Mutations in a minibinder against Xanthomonas peptide deformylase 1

The target was peptide deformylase 1 from Xanthomonas campestris pv. campestris.

Target sequence: MIREIIRMGDKRLLRVAPPVTNLGSDELHALVADMFETMDAARGVGLAAPQIAVDLQLMVFGFEASERYPEAPAVPRTALANVQIEPLSDEMENGWEGCLSIPGLRAVIPRHRVIRYSGFAPDGTPIEREAEGFHARVVQHEYDHLVGRLYPSRIENFDTFGFEDVLSYDL

Starting binder: SAQDAADDAIAVRQRRNLRRKLKMLKEELKAVESGEASPGMTPEEKQEEIEYLRAHIEAVRFSKKQIAGLFKDPDVLAAVLAEDQ

This is the structural model for those sequences.
């Protein structure tokens, strides 16, 4: 089922989400299926549960090819609960970000270039991965939603923030 | 197996992080209860925040228990449970 995506200004996007407590359950699998369907319908590359008004440490992400990010390499299609991330170096990388909760806008956002992230698949299987570049960017973006943070709070160069159909800034 | 050991190591790190999270949430709850973190709240707003934090604490406690059920190596499980003492 496609869920409504709530938009910036909704206080439910500002909460620190509690962990998932029902790994392996039919309810969690159904929620994950809804999140993938919602993300796909919006042509997104990631979606966090708070964006559909579900206050849980849960995200979905991944794609083979993206219209929004045509040069991005494929990212494995993943559902991840109880997410933890850690930067693996001090290296930062600028890149374009948009958010399904902030429609029509984009900005250049600095993120850690290389991270380790971990969590659990919906069936309870542990996941740990090292990721870099766009893959790392997607996970860091979705993780921010789990701690009540939206990308505008990370903008360093405000000249890069604007409507995607007007903006002409080159990286 | 090597995969079982890798899976257990991930679960150990996750559970330790939940222990730290639990400590932080309990401190936040005390700060809200004392008024230190709740200036300007009505009594109703304060009570809602307290209930939210208590529910979050219980979710963290439950998640720690669920992860304990995921360990493949019984010696790892025993060590983890000993840490809770």
């Amino acid at each position: 089922m496609i869920r409504e995506i709530i938009r910036m200004g909704d206080k439910r996007l500002l909460r620190v989400a509690p962990p998932v407590t029902n790994l392996g359950s039919d309810e969690l699998h159904a929620l994950v299926a809804d999140m993938f369907e919602t993300m796909d319908a919006a042509r997104g590359v990631g979606l966090a549960a708070p964006q559909i008004a579900v206050d849980l440490q849960l995200m979905v992400f991944g794609f083979e090819a993206s219209e929004r990010y045509p040069e991005a390499p494929a990212v494995p299609r993943t559902a991840l609960a109880n997410v933890q991330i850690e930067p693996l170096s001090d290296e930062m990388e600028n890149g374009w970000e948009g958010c399904l909760s902030i429609p029509g806008l984009r900005a250049v956002i600095p993120r850690h270039r290389v991270i380790r992230y971990s969590g659990f698949a919906p069936d309870g299987t542990p996941i740990e991965r090292e990721a870099e570049g766009f893959h790392a960017r997607v996970v860091q973006h979705e993780y921010d939603h789990l701690v009540g943070r939206l990308y505008p709070s990370r903008i360093e160069n405000f000249d890069t923030f604007g409507f995607e159909d007007v903006l002409s800034y080159d990286l | 197996s090597a995969q079982d050991a890798a899976d257990d190591a991930i679960a150990v790190r996750q559970r330790r992080n939940l222990r730290r999270k639990l400590k932080m949430l309990k401190e936040e709850l005390k700060a809200v209860e004392s008024g230190e973190a709740s200036p300007g709240m009505t009594p109703e707003e304060k009570q809602e925040e307290i209930e939210y934090l208590r529910a979050h604490i219980e979710a963290v406690r439950f998640s720690k228990k669920q992860i304990a059920g995921l360990f493949k190596d019984p010696d790892v499980l025993a060590a983890v449970l000993a840490e809770d003492q």

All structures and changes in binding described here were predicted by computer, and none was measured in an experiment.

The first step put tyrosine in place of Leu18 on the binder's first helix and glycine in place of Ala59 on its second. Both old residues grazed target Pro19, and the alanine also brushed Pro18 and Thr21. The pair was predicted to be very harmful, leaving no reliable binding mode. A bulky ring may have crowded the interface, or glycine may have loosened the helix.

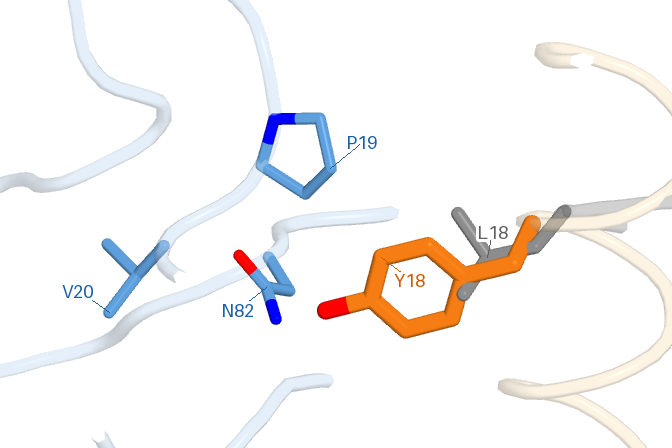
Tyrosine (new, orange) in place of Leu18 (old, gray), overlaid on the earlier pose, with target Pro19, Val20 and Asn82 in blue. Only one of the repeated predictions is pictured each time, with dashes for its possible hydrogen bonds; the text follows the consensus of the predictions, so the two can differ.

Next, again on the starting design, came lysine in place of Ile10 and phenylalanine in place of His56. The isoleucine, on the first helix, rested against target Pro126 and Glu128, while the histidine, on the second, lay along target Val16, Ala17 and Pro18. The predicted harm was severe. The binder could not be placed with confidence, and either the lost hydrophobic packing at 10 or the less polar ring at 56 could have contributed.

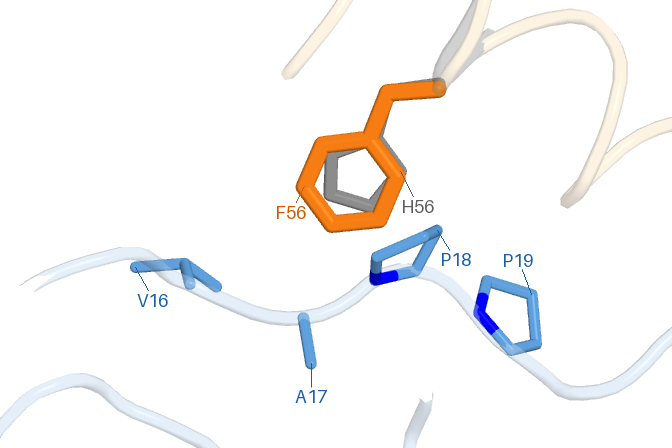
Phenylalanine in place of His56, overlaid on the earlier pose beside target Val16 through Pro19.

The third step combined glutamate in place of Asp7, which leaned on target Pro126, with isoleucine in place of Ala59, which skimmed the target's Pro18 loop. This was predicted to be strongly harmful, and no convincing complex formed. A branched side chain might not fit where alanine sat, though neither mutation was tried alone.

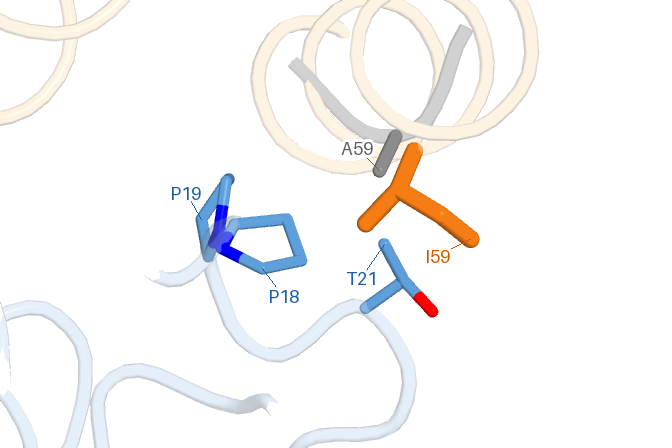
Isoleucine in place of Ala59, overlaid on the earlier pose near target Pro18, Pro19 and Thr21.

Leucine in place of Ile10, the residue against target Pro126 and Glu128, was then paired with arginine in place of Tyr52. This second-helix tyrosine lay against target Arg15 and hydrogen bonded to Asp55 and the Val16 backbone. The combination came out as very harmful in the prediction. With no dependable pose to inspect, the damage could not be assigned to either change.

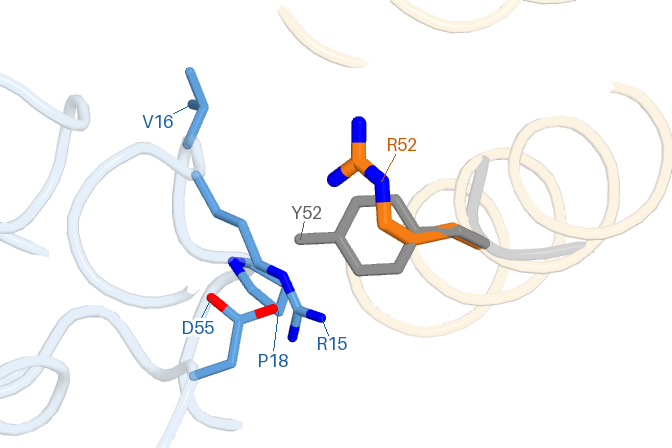
Arginine in place of Tyr52, overlaid on the earlier pose with target Arg15, Val16 and Asp55.

The fifth step tried only histidine in place of Arg13, a first-helix residue that formed a salt bridge with target Glu128. It was predicted to be highly harmful, and the binder's position became uncertain. Histidine is shorter and mostly uncharged, so it probably could not maintain the ion pair.

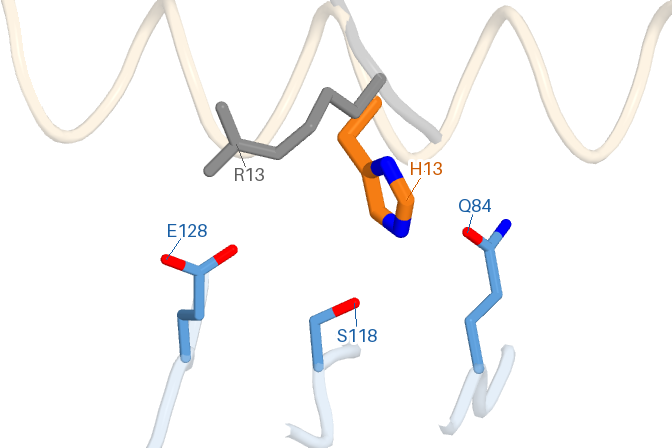
Histidine in place of Arg13, overlaid on the earlier pose with target Gln84, Ser118 and Glu128.

Lysine in place of Ile10 then came by itself, at the contact with target Pro126 and Glu128. The computed effect was very harmful, with no trustworthy pose. This mutation could therefore account for the second step's result without help from the phenylalanine. Even with a glutamate nearby, the site seemed to prefer compact hydrophobic packing to a flexible positive charge.

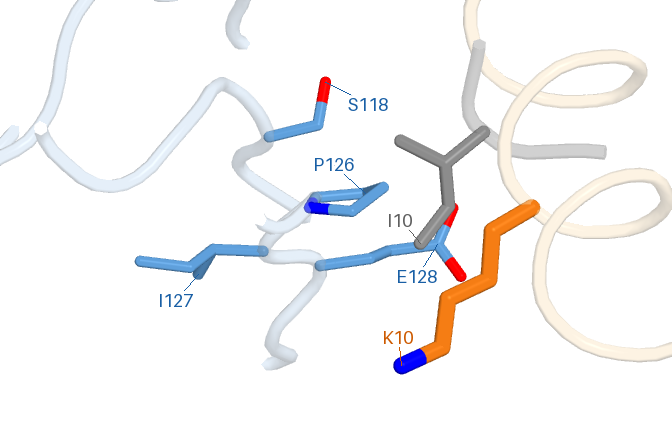
Lysine in place of Ile10, with target Pro126, Ile127 and Glu128.

The seventh step put glutamate in place of Phe62, which sat on the second helix against target Thr21. This was predicted to be very helpful, and the variant became the current lead. Glutamate touched the same threonine, so the contacts did not explain the gain. Perhaps a flexible polar side chain suited this spot better than a large aromatic ring.

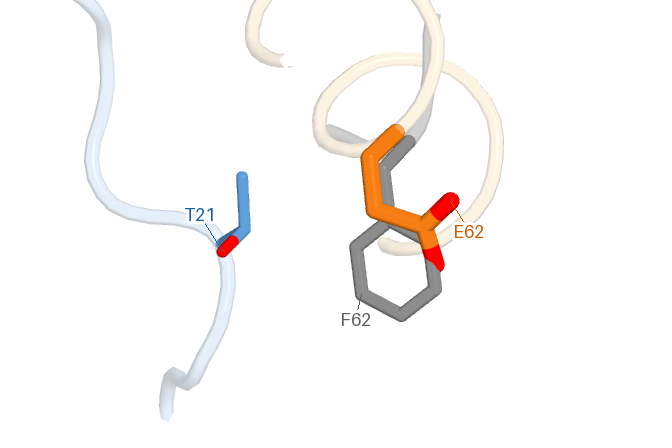
Glutamate in place of Phe62, beside target Thr21.

With Glu62 carried forward, leucine went in place of Arg13, the salt-bridge partner of target Glu128. The mutation was predicted to do great harm, and no clear binding mode remained. Leucine favors helices but has no charge, so this result, like the one with histidine, pointed to a need for the ion pair.

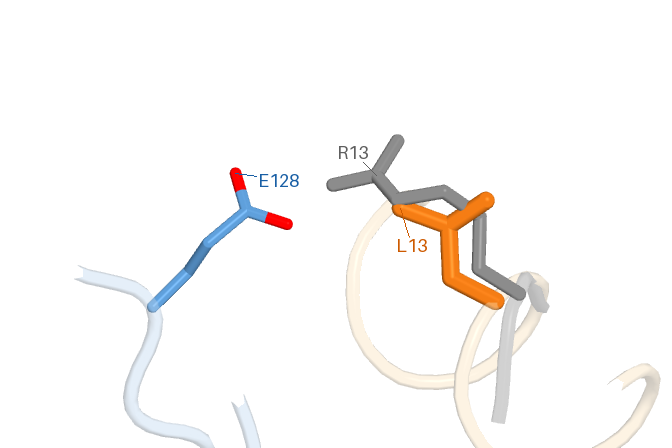
Leucine in place of Arg13, overlaid on the earlier pose next to target Glu128.

The ninth step made two mutations on the first helix, arginine in place of Ala11 and alanine in place of Gln14. Ala11 had only just reached target Phe120. Gln14 had lain against target Gln84 and Phe120, with hydrogen bonds to Gln84, Ser118 and the Asn82 backbone. Together they were predicted to be helpful, and both joined the current lead. Arg11 now stretched across target Phe120 and Pro126, while Ala14 kept the Phe120 contact without the hydrogen bonds. Arginine's long aliphatic stem plausibly covered this hydrophobic patch better, and glutamine's bonds may not have repaid the cost of burying its amide.

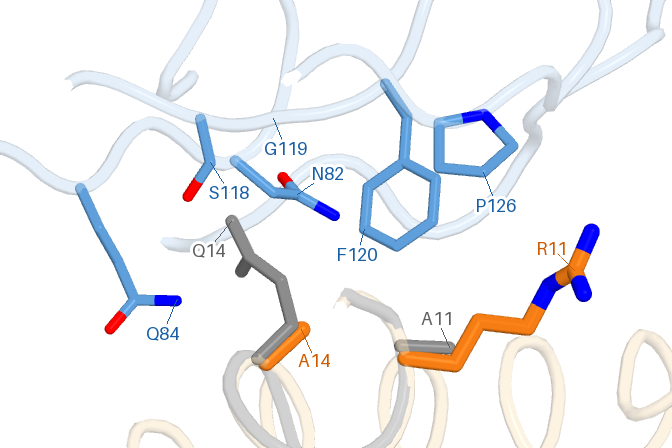
Alanine in place of Gln14 and arginine in place of Ala11, with target Asn82, Gln84, Ser118, Phe120 and Pro126.

Isoleucine in place of Leu18 followed, together with tryptophan in place of Tyr52. The leucine by now sat against target Pro19, and the tyrosine still engaged target Arg15, Val16 and Asp55. The prediction marked the pair as very harmful. Ile18 made no consistent contact, Trp52 merely brushed target Val16, and binder Arg11 came off target Phe120. Branching near the backbone may have shortened the reach at 18, and the larger ring may have fitted poorly at 52.

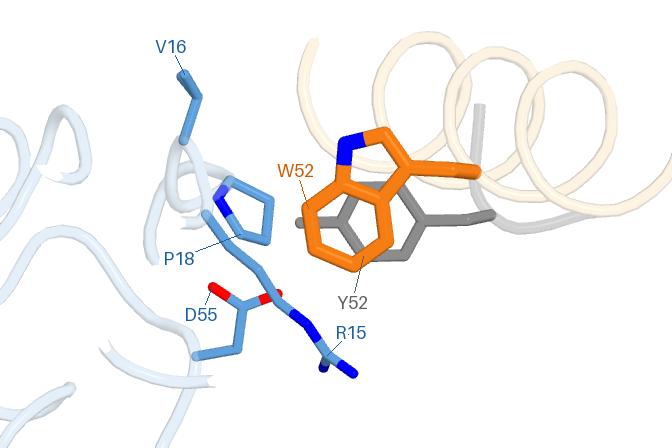
Tryptophan in place of Tyr52, with target Arg15, Val16, Pro18 and Asp55.

The eleventh step placed isoleucine in place of His56, whose ring touched target Val16 and Pro18. It was predicted to be harmful. Isoleucine held on to the proline but lost the valine, suggesting that the flat imidazole spanned this loop better than a branched aliphatic group could.

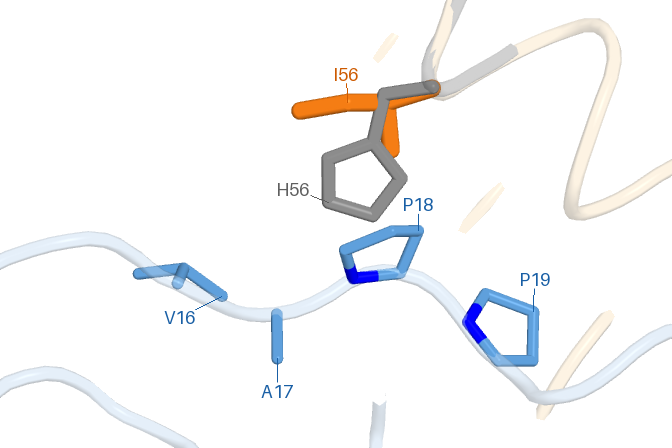
Isoleucine in place of His56, along target Val16 through Pro19.

Then tryptophan in place of Tyr52 was combined with arginine in place of Gln66. The tyrosine had its usual target partners, Arg15, Val16 and Asp55, while the glutamine, farther along the second helix, nestled against target Asn22 and Leu23 and hydrogen bonded to their backbone. A strongly harmful effect was predicted. Trp52 met target Val16, Val147 and Arg149, bonding to the Val147 backbone, and Arg66 lay on target Pro19 and Thr21. Binder Ala55 and Leu70 picked up target Val16 and Leu23, respectively, as binder His56 lost Val16. The helix seemed to have settled differently, with new contacts that did not compensate for the old.

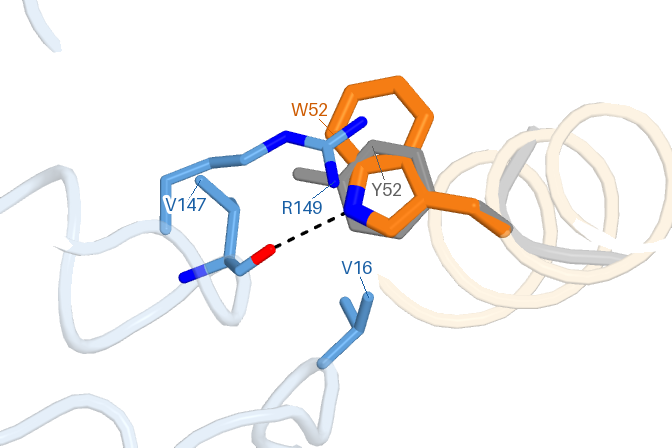
Tryptophan in place of Tyr52, with the old binder overlaid on the new pose near target Val16, Val147 and Arg149.

The thirteenth step introduced glutamine in place of Lys21, a first-helix residue that grazed target Gln57, and lysine in place of Glu62, which touched target Thr21. The pair was predicted to be helpful and passed into the current lead. Binder Gln21 hydrogen bonded to target Gln57, Lys62 stayed on the threonine, and binder Arg13 gained a backbone hydrogen bond with target Gln84. The new bonds were a plausible cause, although the mutations were not separated. Position 62 apparently had no strict need for a negative charge.

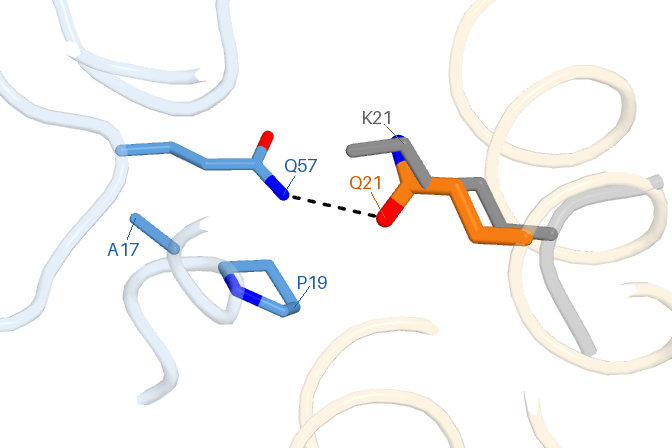
Glutamine in place of Lys21, with target Ala17, Pro19 and Gln57.

Asparagine in place of Arg11 and arginine in place of His56 came next. The old residues covered target Phe120 and Pro126, and target Val16 and Pro18, respectively. This step was predicted to be severely harmful. The binder shifted, and neither new residue kept a stable contact. Its bonds from Arg13 to target Gln84 and from Gln21 to target Gln57 disappeared, as did the packing of Tyr52 against target Arg15. Disturbing a foothold on each helix at once probably unseated it.

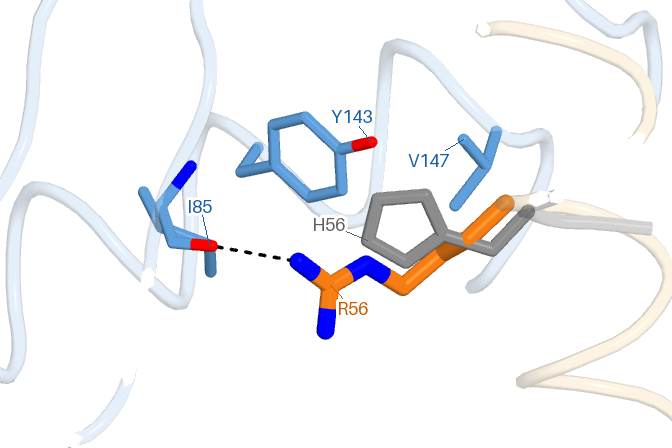
Arginine in place of His56, with the old binder overlaid on the new pose and target Ile85, Tyr143 and Val147 drawn.

The fifteenth step paired arginine in place of Tyr52, the partner of target Arg15, Val16 and Asp55, with methionine in place of Gln66, which bonded to the backbone of target Asn22 and Leu23. The change was predicted to be harmless but of no real benefit, so the current lead stood. Arg52 only skimmed target Val16, Met66 lay along target Thr21, Asn22 and Leu23, and binder Arg13 lost its bond to target Gln84. Either the tyrosine's contacts were dispensable here or methionine's packing made up for them.

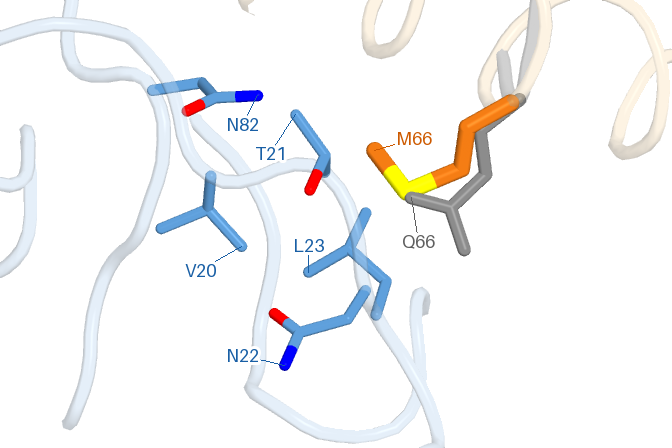
Methionine in place of Gln66, with target Thr21, Asn22 and Leu23.

Arginine in place of Tyr52 was also tried with glutamine in place of Ala14, which restored the starting residue there. The alanine had touched target Phe120, and the tyrosine target Arg15, Val16 and Asp55. In the prediction, the combination was harmful. Gln14 recovered its bonds to target Asn82, Gln84 and Ser118, and Arg52 hardly reached target Arg15 and Val16. Meanwhile, binder Arg13, Gln21 and Ser63 lost their bonds to target Gln84, Gln57 and Val20, respectively. Since Arg52 had just been tolerated, suspicion fell on the glutamine, whose bulk may have held neighboring residues off the surface.

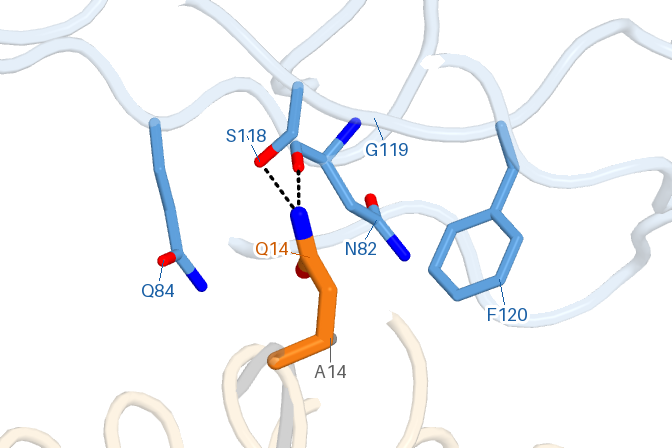
Glutamine in place of Ala14, with target Asn82, Gln84, Ser118 and Phe120.

The seventeenth step isolated methionine in place of Gln66, the residue bonded to the backbone of target Asn22 and Leu23. It was predicted to be harmless, with essentially no change, and was not kept. Methionine again lay along target Thr21, Asn22 and Leu23, apparently trading hydrogen bonds for packing of similar worth. That implied Arg52 had also been roughly neutral in the fifteenth step.

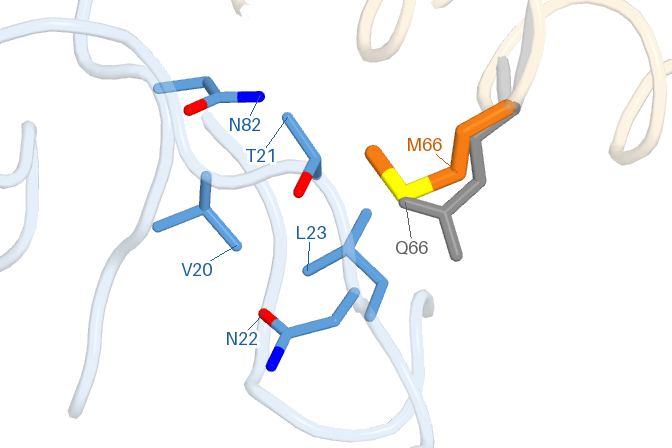
Methionine in place of Gln66, beside target Val20 through Leu23 and Asn82.

The best design was the one from the thirteenth step, predicted to bind far better than the start and with a confidently modelled interface. It carried arginine in place of Ala11, alanine in place of Gln14, glutamine in place of Lys21 and lysine in place of Phe62.

Final binder: SAQDAADDAIRVRARRNLRRQLKMLKEELKAVESGEASPGMTPEEKQEEIEYLRAHIEAVRKSKKQIAGLFKDPDVLAAVLAEDQ

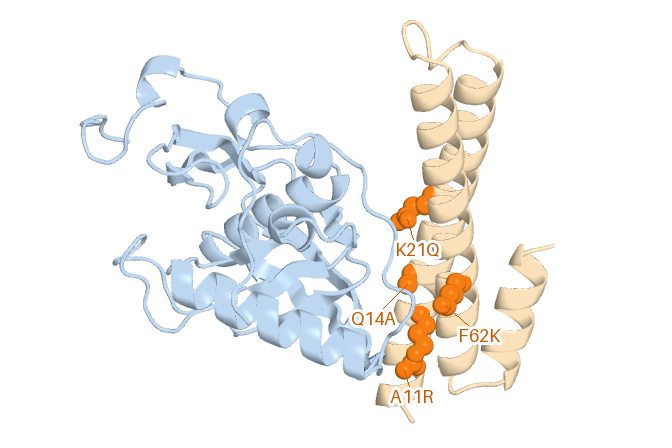
The final complex, with the target in pale blue, the binder in pale orange and the side chains that differ from the start as orange spheres.

Overall, the predictions favored a binder whose first helix covered the target's strands around Phe120, Pro126 and Glu128. The clearest needs on that helix were a hydrophobic isoleucine at 10 and a salt-bridging arginine at 13. Paired mutations also supported a long side chain at 11, a small one at 14, leucine at 18 against target Pro19, and an amide at 21 facing target Gln57.

On the second helix, which followed the target loop from Arg15 to Leu23, they favored histidine at 56 and a flexible charged residue, of either sign, at 62. Position 66 accepted glutamine or methionine, and Tyr52 could give way to arginine in one setting. Binder Val60, Ser63 and Ile67 also contacted the target but were never varied. The predictions argued directly against lysine at 10, histidine or leucine at 13, isoleucine at 56 and phenylalanine at 62. Less certainly, because those mutations always came in pairs, they discouraged tryptophan at 52, tyrosine or isoleucine at 18, and glycine or isoleucine at 59.